Biochemist: The target is a GNAT family N-acetyltransferase, or possibly one domain of it. Its sequence is: MAVTAAGVFRRTPRERADQRLAWERADQAFFAAGACHILAWVCRDTYPDRPIGLAGLRFAGERQVFHVYATWADWAFDHAGWNREADLLAANREFERRSLDRIGITGDLATFCRAQHHRMPHQYWGDPLPRARDYVNRHPPPWA

The starting design, a 70-residue minibinder, is: MSEFEGLSDEELREKVWELLDKMEAGPVSERDRALLDLVKAAFADGDIPEIREFLKDPANAAAARKYLAR

Folding the sequences together gives this model.
């Protein structure tokens, strides 16, 4: 799957106001915008014997993380599948045309969601966890 | 003109962060759930212009002001 910036899939105002419409988006769009953190944490949970990390992107000077992805070595996993992290960063920088900071993320999903005002798994129209597990399993990791 | 219209983008981001902190810390009426959903999603997407436009509506500004006063 080709690397694609998260911002390509930003929700419309109608999708932002209607959680069912947001949920009914295609998997790639859903995990690019609104559930990226769910996918990243599920990726790490899928491979507990690998040193999978988590990273986020935010605009320079801002506190808000707008995209979260999983990392392994020089690889990254998000809505675009496994890509070199450098390619993920370049695609997002090109799309946003703004300075982006890459930050490491530690701690658990609940702490992240509270700190960043991102949705917890129970705050979606449907259950995002099995949806994310299926998506992870559709993208063979680079070590396999 | 509401107090939100005169804010710089940075000031508005800070105000929105405060708004979300307060809305998520306590009860949110069913009527105001749509405010929370829209602002939370737009903020997560980094879409400050949409939030600014949303808050030009006096009803939305009044609702935001209510939570900010807590």
């Amino acid at each position: 799957m080709a690397v694609t910036a998260a911002g390509v899939f930003r929700r419309t105002p109608r999708e932002r106001a209607d959680q069912r419409l947001a949920w009914e988006r295609a998997d790639q769009a859903f995990f690019a915008a609104g559930a990226c953190h769910i996918l990243a944490w599920v990726c790490r949970d899928t491979y507990p014997d690998r040193p999978i990390g988590l990273a986020g992107l935010r605009f320079a000077g801002e506190r808000q993380v707008f995209h979260v992805y999983a990392t392994w070595a020089d690889w990254a996993f998000d809505h675009a599948g496994w890509n070199r992290e450098a390619d993920l960063l370049a695609a997002n920088r090109e799309f946003e045309r703004r300075s982006l900071d890459r930050i490491g993320i530690t701690g658990d999903l609940a702490t992240f969601c509270r700190a960043q005002h991102h949705r917890m798994p129970h705050q979606y129209w449907g259950d995002p966890l099995p949806r994310a597990r299926d998506y992870v399993n559709r993208h063979p990791p680079p070590w396999a | 003109m509401s107090e939100f219209e005169g804010l710089s983008d940075e000031e508005l981001r800070e105000k929105v962060w405060e708004l979300l902190d307060k809305m998520e810390a306590g009860p949110v009426s069913e009527r105001d759930r749509a405010l929370l959903d829209l602002v939370k999603a737009a903020f997560a997407d980094g879409d400050i212009p949409e939030i600014r436009e949303f808050l030009k509506d006096p009803a939305n500004a009044a609702a935001a002001r209510k939570y900010l006063a807590r």

What does the site look like?

Structural biologist: It is rich in arginine. The target presents Arg10, Arg11 and a helix carrying Pro13, Arg16 and Ala17, along with loops spanning Glu62 to Val65 and His117 to Arg119. The binder faces it mainly with its first two helices. Every structure and every effect on binding here is a computational judgment, not a measurement. Each variant is compared with the template, the best design up to that point.

Biochemist: Take the binder's lysine 40 to glutamine and alanine 44 to glutamine. Lys40 lies against the target's His117, His118 and like-charged Arg119, while Ala44 only grazes the surface. Keep, cut, or indifferent?

Structural biologist: Cut; predicted binding worsens. Gln40 and Gln44 hydrogen-bond to the target backbone at His117 and Gly34, respectively, but position 40 loses its packing on His118 and Arg119. That loss may outweigh the new bonds, though neither substitution is isolated.

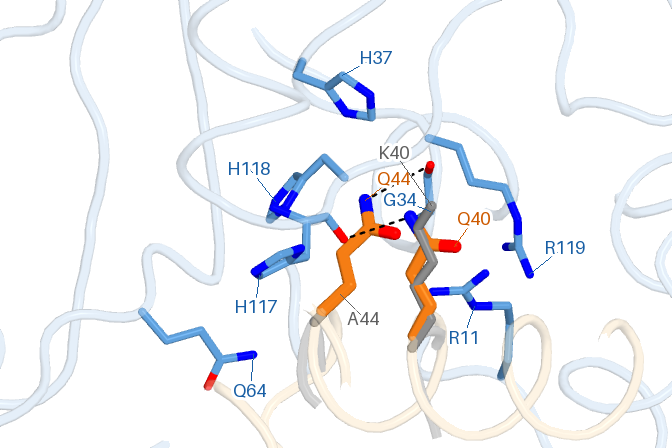
Lysine 40 to glutamine and alanine 44 to glutamine near the target's Gly34 and His117 to Arg119, with old side chains gray, new ones orange and target residues blue. These views use one predicted model apiece and draw its polar contacts as dashes; some don't hold up in repeat predictions, and the text doesn't count them.

Biochemist: Now glutamate 14 to isoleucine, leucine 20 to valine, aspartate 45 to glutamate and aspartate 47 to asparagine. Glu14 pairs with the target's Arg63, Leu20 rests on its His117, and both aspartates form salt bridges to its Arg16, with Asp45 also holding Arg10 and Arg11. Does this strengthen binding?

Structural biologist: No, predicted binding gets much weaker, and no reliable complex emerges. Removing two acids that face arginines is a plausible cause.

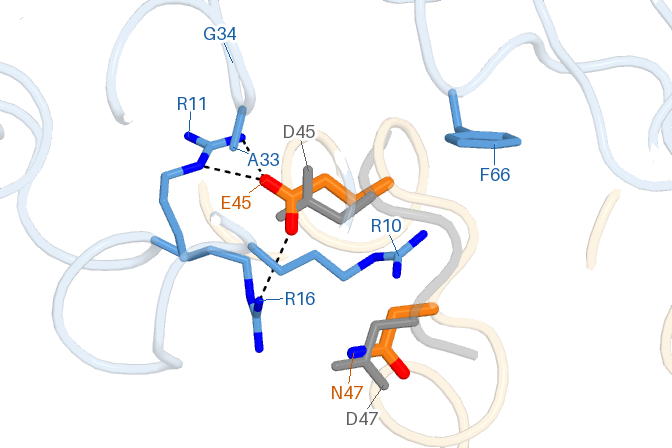
Aspartate 45 to glutamate and aspartate 47 to asparagine, with the target's Arg10, Arg11 and Arg16.

Biochemist: Consider aspartate 21 to lysine, alanine 44 to glutamate, aspartate 45 to glutamate and glutamate 50 to tyrosine. Asp21 hydrogen-bonds to the target's His117, and Glu50 touches its Pro13 and pairs with Arg16. Positions 44 and 45 start as before. Positive, negative, or null?

Structural biologist: Strongly negative in the prediction, with the binder's placement uncertain. Glu45 keeps the charge but is longer, so it may fit the arginines poorly. Losing the acids at 21 and 50 could matter as much.

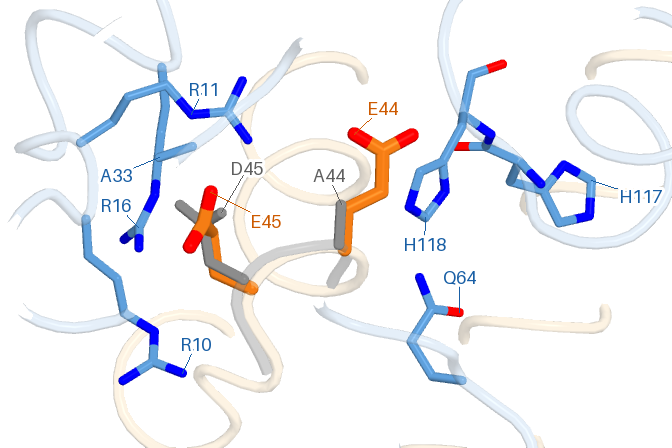
Aspartate 45 to glutamate and alanine 44 to glutamate, laid onto the template's pose near the target's Arg11, Arg16 and His118.

Biochemist: Leu20 contacts the target's His117, Phe43 its Gln64, and Asp45 its arginine cluster. Are leucine 20 to histidine, phenylalanine 43 to tyrosine and aspartate 45 to asparagine tolerated?

Structural biologist: No, much of the predicted affinity is lost, and the docking is unresolved. Asparagine has roughly aspartate's shape without its charge, so lost salt bridges are one suspect among the three changes.

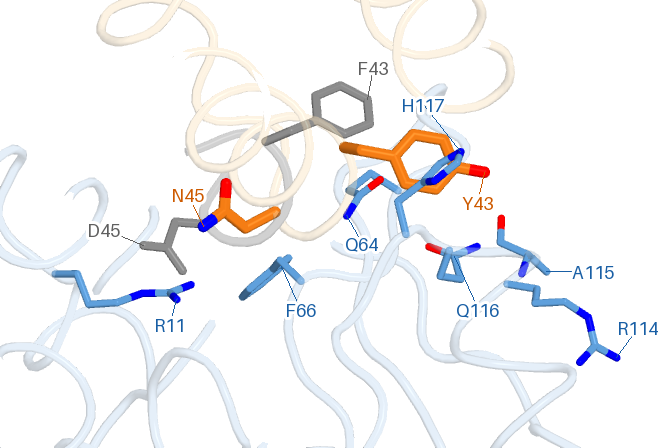
Aspartate 45 to asparagine and phenylalanine 43 to tyrosine, overlaid on the template's pose beside the target's Arg11, Gln64 and His117.

Biochemist: The binder's Arg13 pairs with the target's Glu62, close to its Arg98. How would binding shift with arginine 13 to aspartate, plus aspartate 45 to tyrosine at the arginine cluster?

Structural biologist: It would probably weaken sharply; no convincing arrangement is predicted. Asp13 would put an acid opposite an acid, and Tyr45 replaces a compact anion with a bulky ring. Either could be responsible.

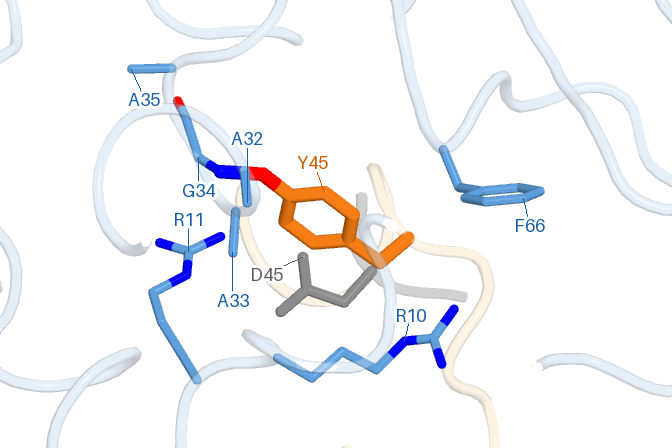
Aspartate 45 to tyrosine, with the target's Arg10, Arg11, Gly34 and Phe66.

Biochemist: Assess leucine 38 to aspartate, alanine 42 to valine, phenylalanine 43 to arginine and glutamate 50 to aspartate. In order, the originals touch the target's Ala17, Arg16, Gln64, and Pro13 with Arg16.

Structural biologist: Predicted to lose a great deal of affinity. Arg43 gains hydrogen bonds to the target's Gln64, Gln116 and His117, and Asp50 keeps the salt bridge. However, Asp38 and Val42 scarcely reach the target, and the binder's Asp37 lets go of Gln19 and Arg119. The polar gains apparently cannot replace that packing and pairing.

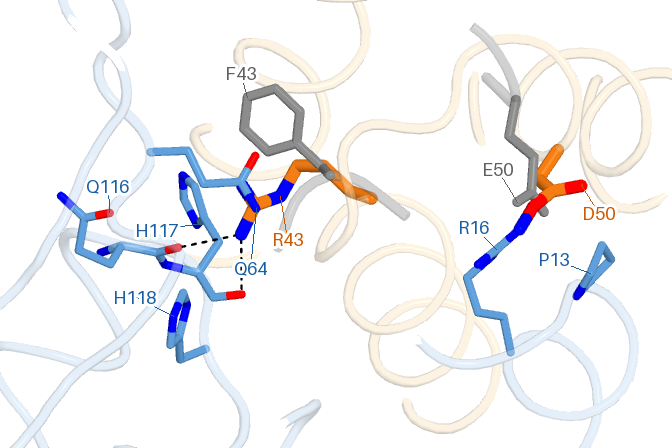
Phenylalanine 43 to arginine and glutamate 50 to aspartate, with the target's Arg16, Gln64 and His117.

Biochemist: Give me a call on phenylalanine 43 to proline, aspartate 47 to asparagine and glutamate 50 to glutamine. The ring sits on the target's Gln64, and both acids pair with its Arg16.

Structural biologist: Cut; computed binding is far worse, without a dependable pose. Two charges around Arg16 disappear, and proline probably distorts the second helix.

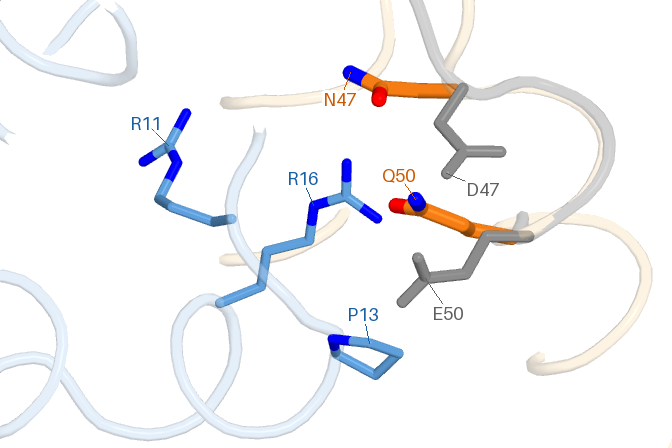
Glutamate 50 to glutamine and aspartate 47 to asparagine, placed on the template's pose near the target's Pro13 and Arg16.

Biochemist: Do arginine 13 to leucine, aspartate 21 to valine and alanine 41 to valine strengthen the hold? The first two engage the target's Glu62 and His117. Ala41 sits against its Arg16, with a backbone hydrogen bond to Arg11.

Structural biologist: No, modelled binding is much weaker, and the binder finds no clear position. Neither Leu13 nor Val21 can make the old polar contacts, and branched Val41 may crowd the arginines.

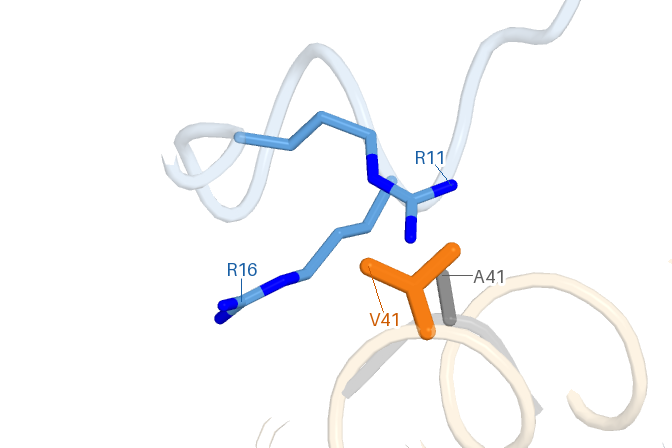
Alanine 41 to valine, superimposed on the template's pose with the target's Arg11 and Arg16.

Biochemist: What is the effect of glutamate 14 to methionine, leucine 20 to valine and aspartate 47 to leucine? Their present target partners are Arg63, His117 and Arg16, respectively.

Structural biologist: Strongly negative, as predicted, with no trustworthy complex. Asp45 is intact here, so it alone seems insufficient when two other acids become hydrophobic and position 20 shrinks.

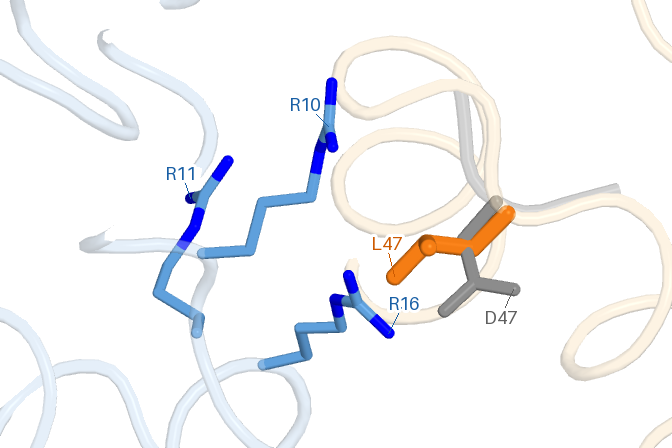
Aspartate 47 to leucine, laid onto the template's pose by the target's Arg10, Arg11 and Arg16.

Biochemist: Asp37 touches the target's Gln19 and pairs with its Arg119, while Ala41 lies by Arg11 and Arg16. Are aspartate 37 to asparagine and alanine 41 to serine tolerated?

Structural biologist: Yes, and predicted affinity improves greatly, so this becomes the template. Asn37 hydrogen-bonds to the target's Arg119 and the backbone of its Ala17. Ser41 adds hydrogen bonds to Arg11 and Arg119. An amide can donate to a backbone carbonyl as a carboxylate cannot, and a hydroxyl needs little room. That network probably outweighs the salt bridge, though the credit belongs to the pair.

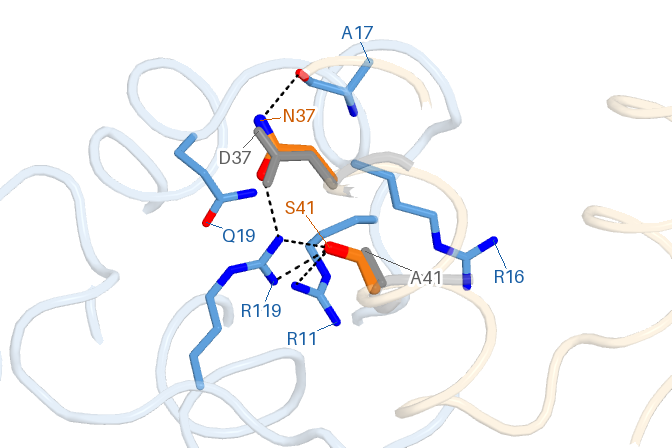
Aspartate 37 to asparagine and alanine 41 to serine, with the target's Arg11, Ala17 and Arg119.

Biochemist: How would binding shift with leucine 38 to proline, glycine 46 to asparagine and isoleucine 48 to lysine? Leu38 rests on the target's Arg16 and Ala17, Gly46 brushes its Phe59, Gln64 and Phe66, and Ile48 has no steady partner.

Structural biologist: It is expected to weaken severely, and the pose becomes uncertain. Proline may disrupt the helix right beside Asn37, while the other substitutions could disturb the following turn and the fold.

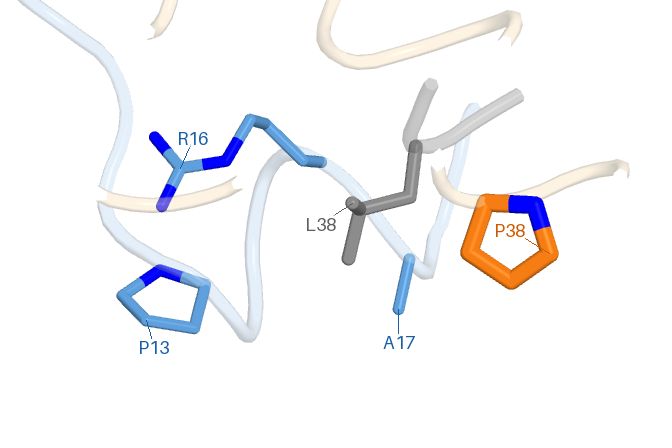
Leucine 38 to proline, with the target's Pro13, Arg16 and Ala17.

Biochemist: Assess tryptophan 17 to arginine, arginine 31 to glutamate and alanine 44 to glutamine. Trp17 covers the target's Arg63, Gln64 and His117, Arg31 makes no lasting contact, and Ala44 skims Val65, Phe66 and His118.

Structural biologist: Predicted to gain affinity, and all three enter the template. Gln44 packs on the target's His118, and the binder's Arg17 lies against His117 and like-charged Arg63. Glu31 stays out of contact, and the binder's Glu24 and Asn37 each lose a hydrogen bond, so contacts don't readily explain the gain. Gln44 also appeared in the weaker variant with Gln40, so its value may depend on context.

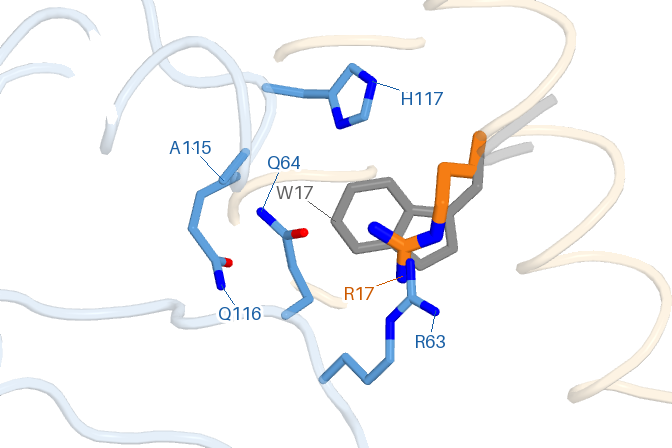
Tryptophan 17 to arginine, with the target's Arg63, Gln64 and His117.

Biochemist: Keep or cut glutamate 14 to glycine, leucine 38 to methionine, serine 41 to glycine and aspartate 47 to histidine? Glu14 now only grazes the target's Arg63. The other three touch its Arg16, and Ser41 also bonds to Arg11 and Arg119.

Structural biologist: Cut; predicted binding drops steeply. Met38 reaches the target's Pro13 but loses Ala17 and a backbone bond to Arg16. Gly41 gives up the hydroxyl's bonds, and His47 trades the salt bridge for contact with Arg10. The hold on the arginines probably loosens, and glycines may destabilize the helices.

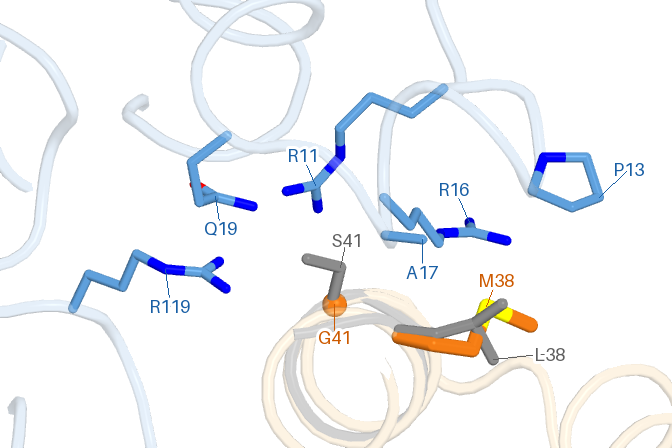
Leucine 38 to methionine and serine 41 to glycine, with the target's Arg11, Pro13, Arg16 and Arg119.

Biochemist: Do glycine 6 to lysine, leucine 38 to phenylalanine, phenylalanine 54 to tyrosine and lysine 56 to serine strengthen binding? Only Leu38 steadily contacts the target, at Arg16 and Ala17.

Structural biologist: Yes, predicted binding strengthens, and this is the new template. Phe38 keeps the backbone bond to the target's Arg16 and extends the packing to Pro13, while Gln44 gains a hydrogen bond to its Gly34 backbone. The broad ring is a plausible contributor, but the three substitutions that remain out of contact could act through the fold.

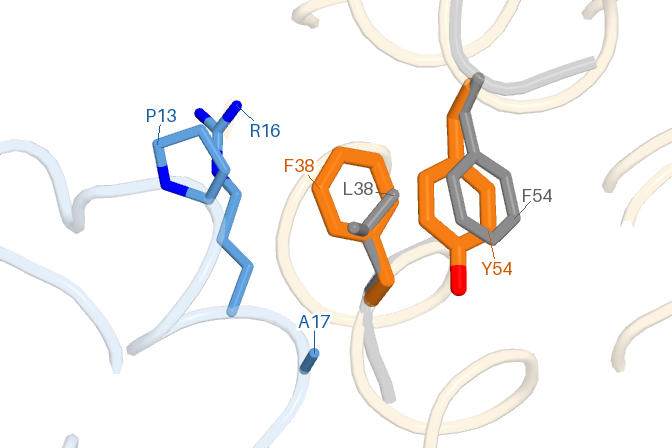
Leucine 38 to phenylalanine and phenylalanine 54 to tyrosine, with the target's Pro13, Arg16 and Ala17.

Biochemist: Take arginine 17 to tryptophan, alanine 34 to lysine, alanine 42 to arginine and glutamine 44 to isoleucine. In order, they currently meet the target's His117, Ala17 (faintly), Arg16, and Gly34 with His118. Positive, negative, or null?

Structural biologist: Strongly negative by prediction, with no settled binding mode. Earlier templates accommodate Trp17, so I suspect the added positive charge near the target's Arg16, or the loss of Gln44's hydrogen bond.

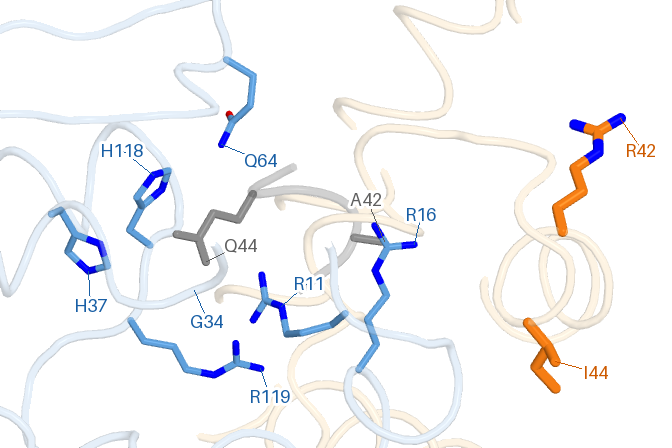
Glutamine 44 to isoleucine and alanine 42 to arginine, overlaid on the template's pose near the target's Arg16, Gly34 and His118.

Biochemist: Are leucine 20 to threonine, phenylalanine 38 to isoleucine, serine 41 to glutamine and glutamine 44 to methionine tolerated? On the target, Leu20 touches His117, Phe38 covers Pro13 to Ala17, Ser41 links Arg11 and Arg119, and Gln44 bonds to Gly34.

Structural biologist: No, predicted affinity falls substantially. Thr20 still touches the target's His117, but Ile38 loses Pro13, Gln41 keeps only Arg11, and Met44 packs without hydrogen-bonding. Several small losses probably add up.

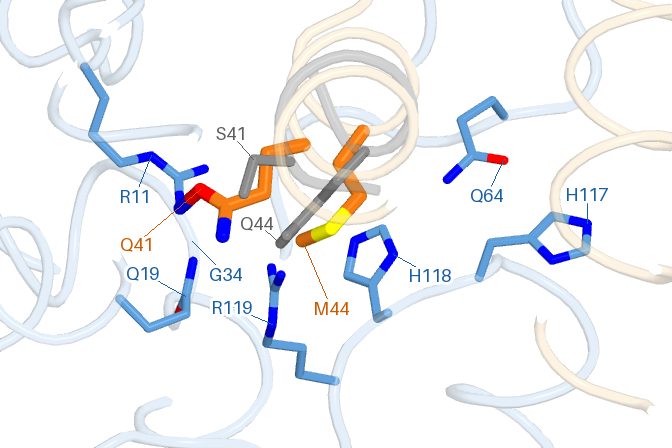
Glutamine 44 to methionine and serine 41 to glutamine, with the target's Arg11, Gly34, His118 and Arg119.

Biochemist: Which design is best overall?

Structural biologist: The one carrying Lys6, Arg17, Glu31, Asn37, Phe38, Ser41, Gln44, Tyr54 and Ser56. Its interface is confidently modelled, and its predicted binding is far better than the starting design's. Its sequence is: MSEFEKLSDEELREKVRELLDKMEAGPVSEEDRALLNFVKSAFQDGDIPEIREYLSDPANAAAARKYLAR

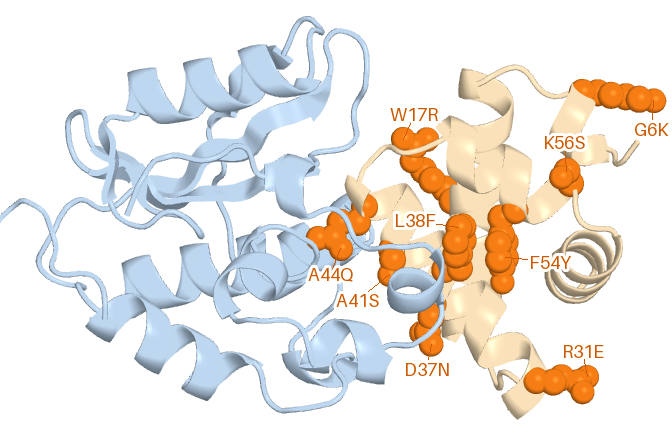
The final complex, with the target pale blue, the binder pale orange and side chains that differ from the start as orange spheres.

Biochemist: So what does this target want from a binder?

Structural biologist: The predictions favor a second helix combining neutral hydrogen bonding with close packing. That means an amide at 37 for the target's Ala17 backbone, an aromatic ring at 38 over Pro13, Arg16 and Ala17, a small hydroxyl at 41 between Arg11 and Arg119, and glutamine at 44 reaching Gly34. The binder's Lys40, small Ala42 and aromatic Phe43 supply further packing.

They also favor keeping Asp45 and Asp47 against the target's Arg16, with Asp45 reaching Arg11 too. Every variant replacing either of them, or nearby Glu50, is predicted to bind far worse. On the first helix, the binder's Arg13 and Glu14 pair with the target's Glu62 and Arg63, while Arg17, Leu20 and Asp21 gather around its His117.

They disfavor stripping acids from around Arg16, putting proline in the second helix, enlarging positions 41 and 42, and trading hydrogen-bonding side chains for hydrophobic ones. Since substitutions always come in groups here, each single-position preference remains an inference.